# Editing a nanobody against a TfoX N-terminal domain-containing protein

Target, a bacterial TfoX N-terminal domain-containing protein: MATRRETADFILHKLGHPERFSVKAMFGEFALYADGRPVAFICDDQLFVKIMPESAALDRCERGHAYPGSKPYYLVSEDMIGSERELPAILLRMAEVLPLPKARRKKASKG

Starting nanobody and initial template, numbered sequentially: DVQLVESGGGLVQAGGSLRVSCAASGRTSDIDGYGWFRQAPGKEREFVAAITRIFGLIYYADSVKGRFTISRDSAKNTVYLQMNSLKPEDTAVYYCAAAVGGSYEPPSNPAAYNYWGQGTQVTVSS

Structure prediction before any mutation:
Amino acid sequence: MATRRETADFILHKLGHPERFSVKAMFGEFALYADGRPVAFICDDQLFVKIMPESAALDRCERGHAYPGSKPYYLVSEDMIGSERELPAILLRMAEVLPLPKARRKKASKG
Amino acid sequence: DVQLVESGGGLVQAGGSLRVSCAASGRTSDIDGYGWFRQAPGKEREFVAAITRIFGLIYYADSVKGRFTISRDSAKNTVYLQMNSLKPEDTAVYYCAAAVGGSYEPPSNPAAYNYWGQGTQVTVSS
């Protein structure tokens, strides 16, 4: 029920492009962002990637669920994180079609 | 600043259902997750359920799995807890909580949450 920071750091290292990928803590787990869009999360030291047309190259992955009956995600194995050379590009392609997370502000910003 | 206001509590017979709500206001865009906790007289506050904002990941205490459902209406900044098959042991004050700025704590730990509501009483009669 938790993810070590070292696991998140390992995944970021393997993805490369440190200016394009980041993580944010999420109840002891991490959300993974590509170009500011949430594309995946790291839960129980495992990488879960959104299922969408842009991630279909991952279709051979097992499916994982955050809880029984929940929406499935591609469960990307540690071996595949290290060996799937296209994974960073897949995540960046997903980000291109996802909206930037909207910050809900009470007239806080003019810029 | 975030304000949380619970509502929907009341008296219900065992086996019945009740939905409690938590309306969030203020800087709600900073909220990364919501939790429900409950506290019965003479007991410590206990985790019930949590939901994350971005991915909608859901967590339940074992004692409520299959009976309770947490959900969120982003348009209304409101989190719900649908409680079915209620038991006298579910009698408690139910508290809504919100986590901002990301949290390294699991959702079951009250330290994961920065803001708390004042609670709503749920009483399940036998």

All structures and effects on binding here are computed estimates, not measurements.

## Variant 1

The binder's Pro107, in CDR3, packs against the target's Phe27. What does P107G do?

Prediction: The edit is expected to reduce affinity sharply, and no reliable binding pose emerges. Glycine probably costs both a packing surface and the loop's rigidity.

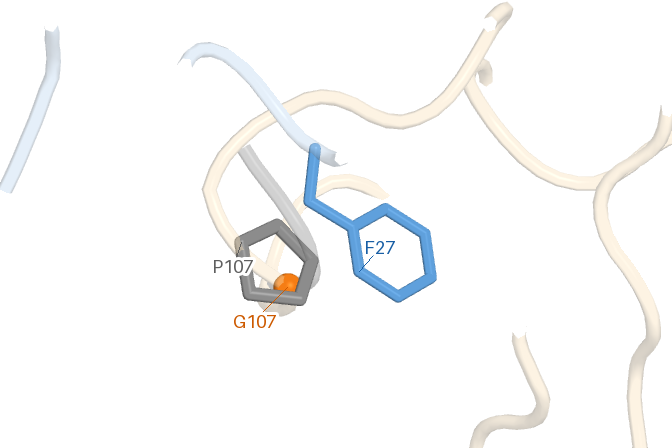
P107G overlaid on the template's pose near target Phe27, with the old side chain gray, the new residue orange and the target blue. Here and below, any dashes link polar atoms that lie close in one sampled model; the text goes by what most predictions agree on, which may be fewer bonds.

## Variant 2

In CDR1, Gly33 only grazes the target's Phe27. How does G33D fare?

Prediction: It is expected to enhance affinity and becomes the template. Asp33 packs against Phe27, as the binder's Ala50 and Tyr59 now do, although its Ala99 loses that contact. A short side chain seems to complete the pocket around the ring.

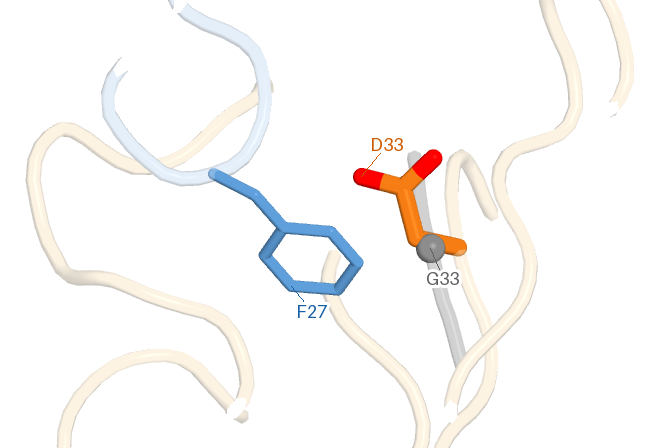
G33D beside target Phe27.

## Variant 3

Gly56 in CDR2 brushes the target's Tyr67. Does G56D matter?

Prediction: Expected affinity is about the same, so the template stands. Aspartate makes equally little contact, suggesting a peripheral position.

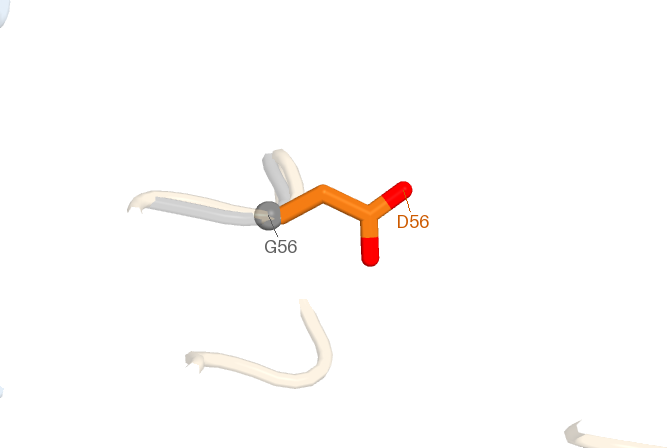
G56D, with no target residue near enough to draw.

## Variant 4

The binder's Asp33 rests against the target's Phe27. What follows from lengthening it with D33E?

Prediction: This edit is expected to reduce affinity and is dropped. Glutamate still contacts Phe27, but its extra methylene may fit the space less well.

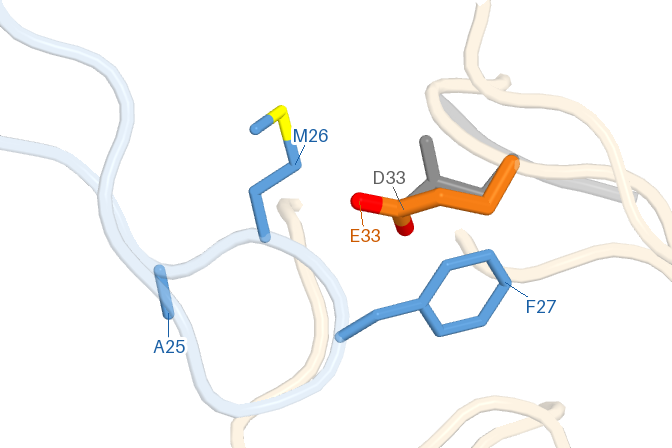
D33E with target Ala25, Met26 and Phe27.

## Variant 5

Three CDR3 residues touch the target lightly: Gly101 at Lys24 and Arg104, Glu105 at Phe27 and Gly28, and Pro106 at Phe27. What do G101D, E105G and P106S do together?

Prediction: The combination is expected to reduce affinity greatly. CDR2 gains some packing, but the binder's Ser103 loses its backbone hydrogen bond to target Gly28, and its Tyr104 and Ala112 leave target Phe30 and Phe27, respectively. The loop may shift, though no single edit can be blamed.

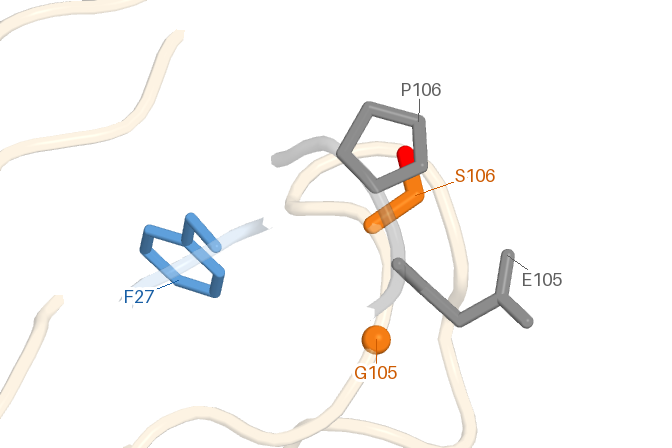
E105G and P106S near target Phe27.

## Variant 6

Ser29 in CDR1 skims the target's Lys102, and Ile54 in CDR2 packs against its Pro38. How do S29F and I54V fare?

Prediction: The pair is expected to enhance affinity and is carried forward. Phe29 lies against Lys102, plausibly along its hydrocarbon stem. Val54 keeps the Pro38 contact, and the binder's Leu57 reaches target Ala66. The edits' separate shares are unknown.

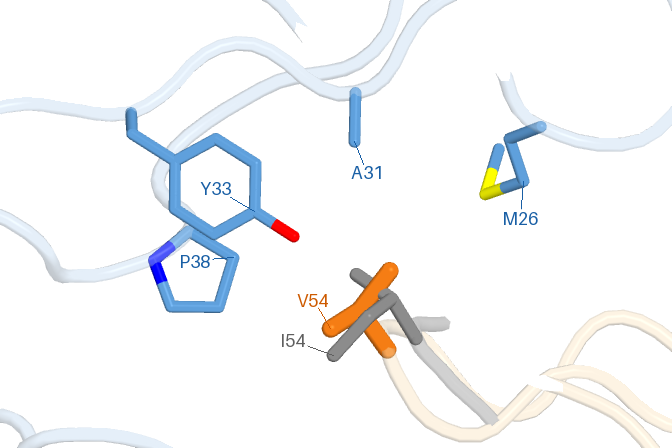
I54V among target Met26, Ala31, Tyr33 and Pro38.

## Variant 7

The binder's Gly56 grazes target Tyr67, its Ala99 has no stable contact, and its Tyr104 packs against target Ala25 and Phe30. What comes of G56D, A99D and Y104S?

Prediction: Together they are expected to enhance affinity, and all enter the template. Neither aspartate gains a contact, and Ser104 only brushes target Ala25 and Gly28. The binder's Phe29 adds target Ala103, while its Leu57 leaves Ala66. These contacts do not readily explain the gain.

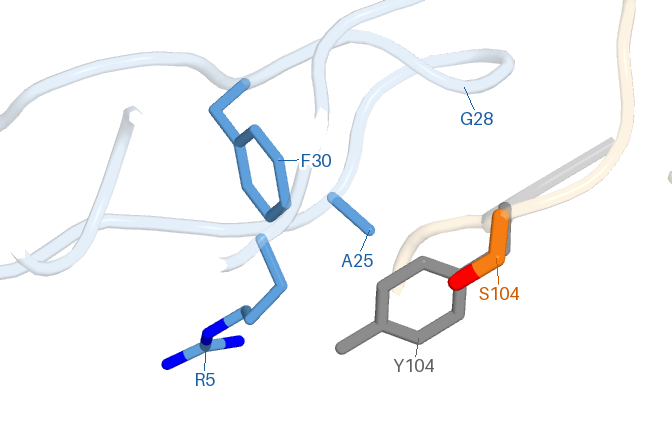
Y104S with target Arg5, Ala25, Gly28 and Phe30.

## Variant 8

Phe55 in CDR2 nestles among the target's Pro38, Val39, Ala40, Phe41, Lys50 and Tyr73. What does F55L change?

Prediction: Leucine is expected to reduce affinity severely. It packs only against Phe41, with a backbone hydrogen bond to Tyr73, and the binder's Ile58 loses its hydrogen bond to target Tyr67. This hollow seems to need a broad, flat ring.

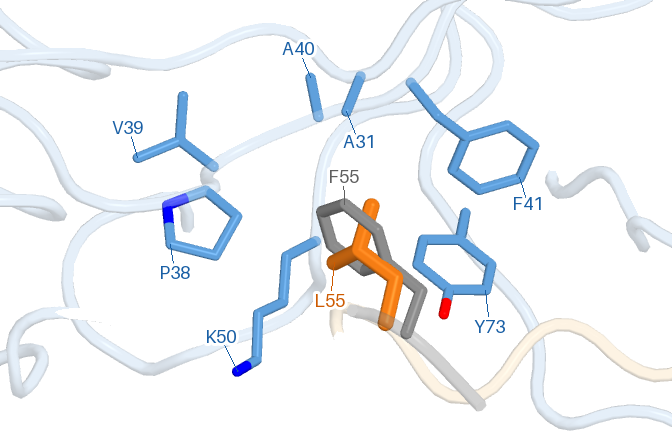
F55L among target Pro38, Val39, Ala40, Phe41, Lys50 and Tyr73.

## Variant 9

The binder's Asp33 contacts target Phe27, and its Phe55 fills the hollow around target Phe41. What about D33I with F55M?

Prediction: A large reduction in affinity is expected, with no dependable pose. Branched isoleucine may crowd Phe27, and methionine lacks a ring; either could be responsible.

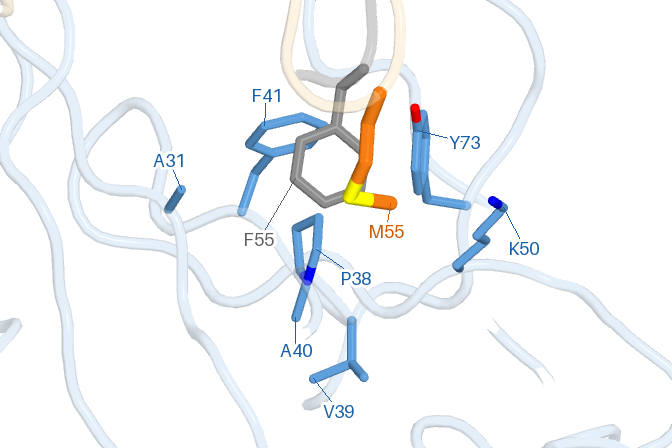
F55M among target Pro38, Val39, Ala40, Phe41, Lys50 and Tyr73.

## Variant 10

Asp32 in CDR1 forms a salt bridge with the target's Lys24. How does D32Y fare?

Prediction: It is expected to reduce affinity substantially. Tyr32 finds no lasting partner, and CDR2 loses contacts with target Tyr67 and Phe27. The charge pair probably helps position the whole binder.

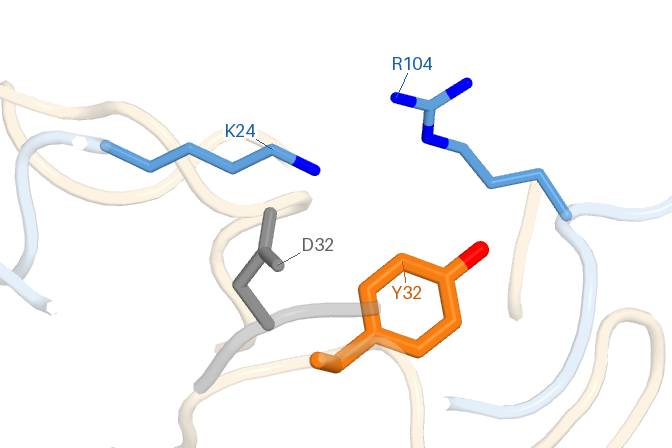
D32Y near target Lys24 and Arg104.

## Variant 11

With the binder's Asp32 paired to target Lys24 and its Phe55 in the hollow, what do D32Q and F55M do?

Prediction: These edits are expected to reduce affinity greatly. Gln32 hydrogen-bonds to the backbone of target Ala25, and Met55 keeps most of the ring's partners. CDR3 gains backbone bonds to target Lys24 and Ala25 but loses one to Phe27. The new bonds apparently cannot make up for the missing charge and ring.

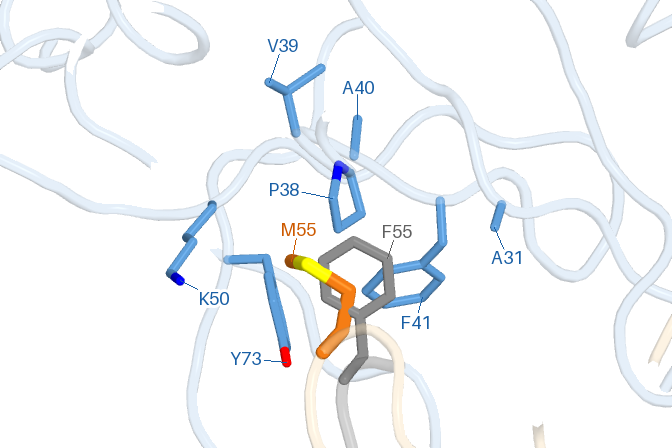
F55M, here paired with D32Q, near target Val39, Ala40, Phe41, Lys50 and Tyr73.

## Variant 12

The binder's Asp33 sits against the target's aromatic Phe27. What is the effect of D33L?

Prediction: Leucine is expected to reduce affinity drastically, leaving no credible pose. Since glycine is tolerated and glutamate trails aspartate, a close fit, perhaps with polarity, seems to matter more than hydrophobicity.

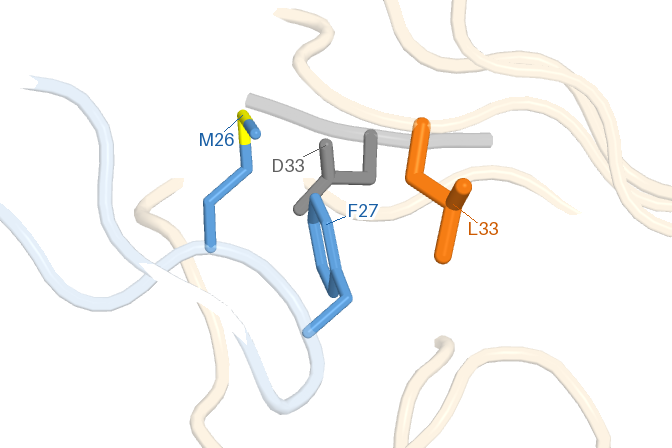
D33L beside target Met26 and Phe27.

## Variant 13

The binder's Ser103 makes backbone hydrogen bonds with target Phe27 and Gly28, and its Pro107 packs against Phe27. What follows from S103W and P107F?

Prediction: The pair is expected to reduce affinity steeply, and the pose becomes uncertain. Either large ring could disrupt CDR3's close approach to the target loop.

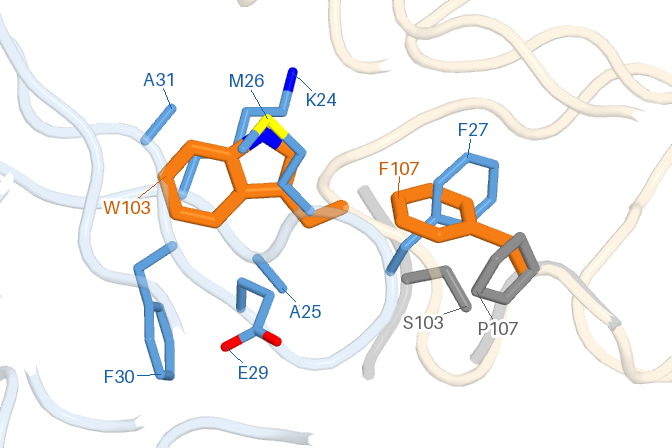
S103W and P107F overlaid on the template's pose, near target Ala25, Met26, Phe27 and Phe30.

## Variant 14

The binder's Asp32 pairs with target Lys24. What happens with D32E, which keeps the charge?

Prediction: The edit is expected to reduce affinity, though less than tyrosine does. The salt bridge survives, so the longer, more flexible side chain may simply hold it less favorably.

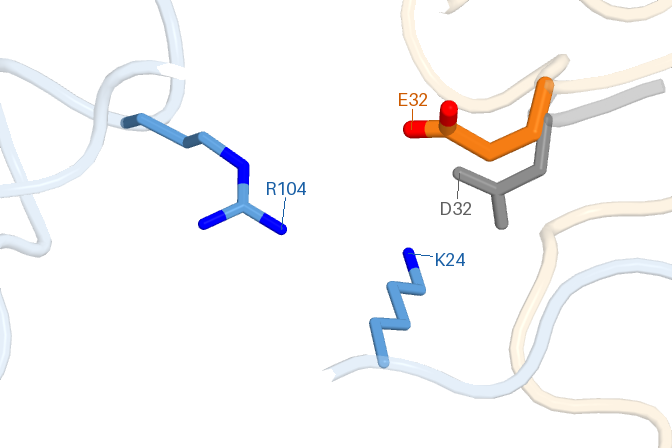
D32E near target Lys24 and Arg104.

## Variant 15

In the binder, Asp30 has no stable contact, Glu105 brushes target Phe27 and Gly28, and Pro107 packs against Phe27. How do D30G, E105D and P107F fare?

Prediction: The trio is expected to reduce affinity heavily, with no trustworthy pose. Losing Pro107 is a likely cause, given variant 1, but it is not isolated here.

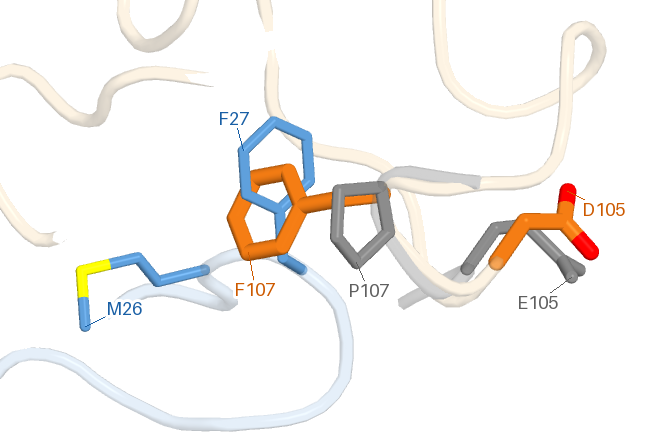
P107F and E105D overlaid on the template's pose, near target Met26 and Phe27.

## Variant 16

The binder's Ile51 makes no regular contact, its Ile58 has a backbone hydrogen bond with target Tyr67, and its Ser104 skims target Ala25 and Gly28. What do I51L, I58A and S104W do?

Prediction: They are expected to reduce affinity greatly, and no pose is convincing. Position 104 accommodates tyrosine in earlier templates, so bulk alone is a doubtful explanation; CDR2 may also lose its shape.

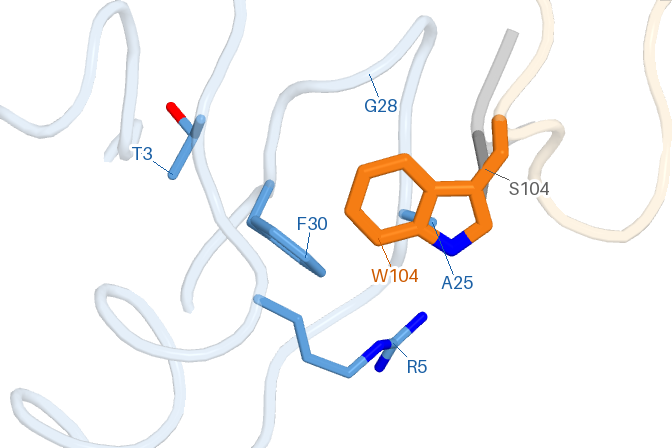
S104W near target Thr3, Arg5, Ala25, Gly28 and Phe30.

## Variant 17

The binder's Asp33 packs against target Phe27, while its Asp56 grazes target Tyr67. What comes of D33I and D56I?

Prediction: A major reduction in affinity is expected, again without a reliable pose. Position 33 is the likelier culprit, given leucine's effect there, though D56I may contribute.

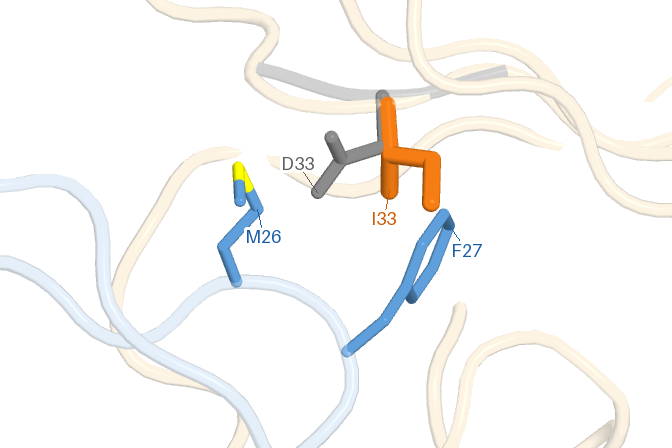
D33I overlaid on the template's pose, beside target Met26 and Phe27.

## Variant 18

Thr52 in CDR2 packs against the target's Met26 and Phe27, and Glu105 in CDR3 brushes its Phe27 and Gly28. How do T52A and E105D fare?

Prediction: The pair is expected to reduce affinity. Ala52 keeps both partners, Asp105 adds a backbone hydrogen bond with Gly28, and the binder's Val54 reaches target Met26 and Ala31. The contacts leave the loss unexplained, though alanine may pack less fully.

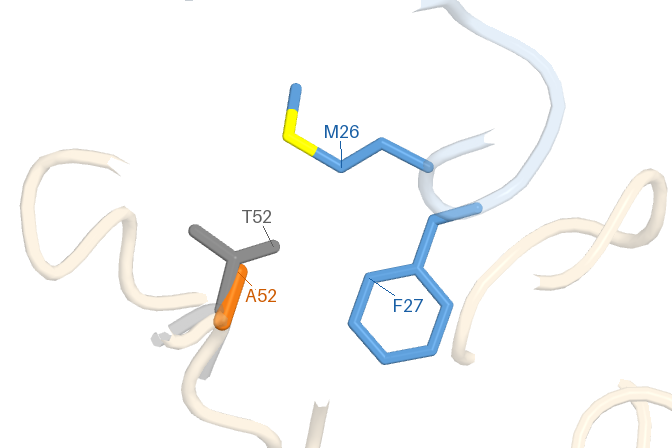
T52A with target Met26 and Phe27.

## Variant 19

The binder's Glu105 lightly touches target Phe27 and Gly28. Does reversing its charge with E105R matter?

Prediction: Affinity is expected to stay about level, and the template is kept. Arginine touches the same residues just as lightly, suggesting that its charge faces solvent.

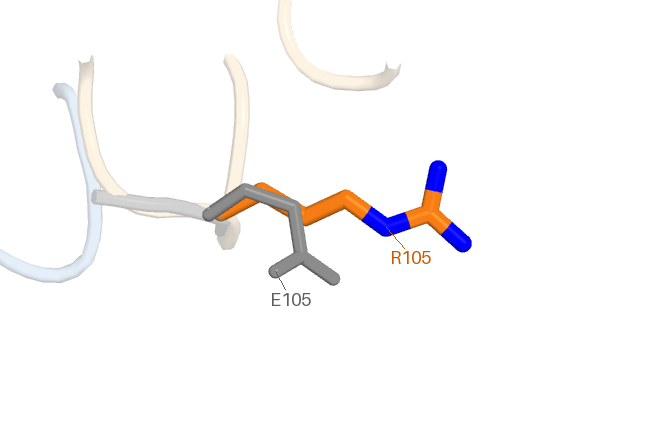
E105R, with no target residue near enough to draw.

## The best design and what the target favors

Variant 7 is the best design, carrying S29F, G33D, I54V, G56D, A99D and Y104S. Its modelled interface is confident, and these edits are expected to enhance affinity greatly over the start.

Final sequence: DVQLVESGGGLVQAGGSLRVSCAASGRTFDIDDYGWFRQAPGKEREFVAAITRVFDLIYYADSVKGRFTISRDSAKNTVYLQMNSLKPEDTAVYYCAADVGGSSEPPSNPAAYNYWGQGTQVTVSS

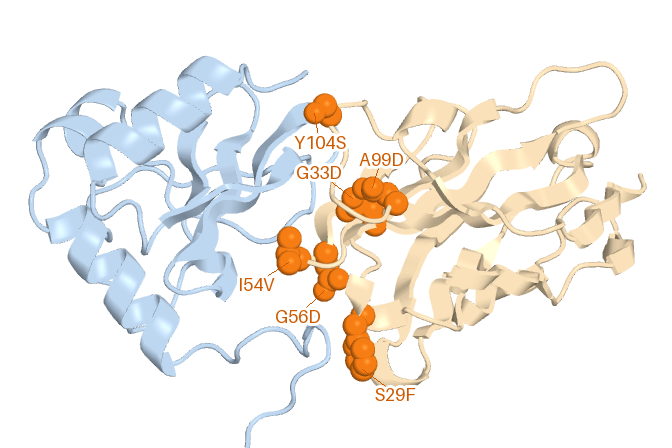
The final complex, with the target pale blue, the binder pale orange and the changed side chains as orange spheres.

The predictions favor enclosing the target's Phe27 with the binder's Asp33, Ala50, Thr52, Tyr59, Pro107, Ala112 and Tyr113, while the backbone of Ser103 bonds to target Phe27 and Gly28. They also favor an aromatic ring at binder position 55 in the hollow around target Phe41, and a short acid at 32 facing target Lys24. Binder Leu57 and Ile58 hold target Tyr67, and Phe29 with Val54 is favored as a pair.

Binder positions 56 and 105 appear tolerant of the charges tried alone there. The changes to avoid, on these predictions, are longer or hydrophobic residues at 33, removing or extending the acid at 32, losing the ring at 55, and replacing Pro107.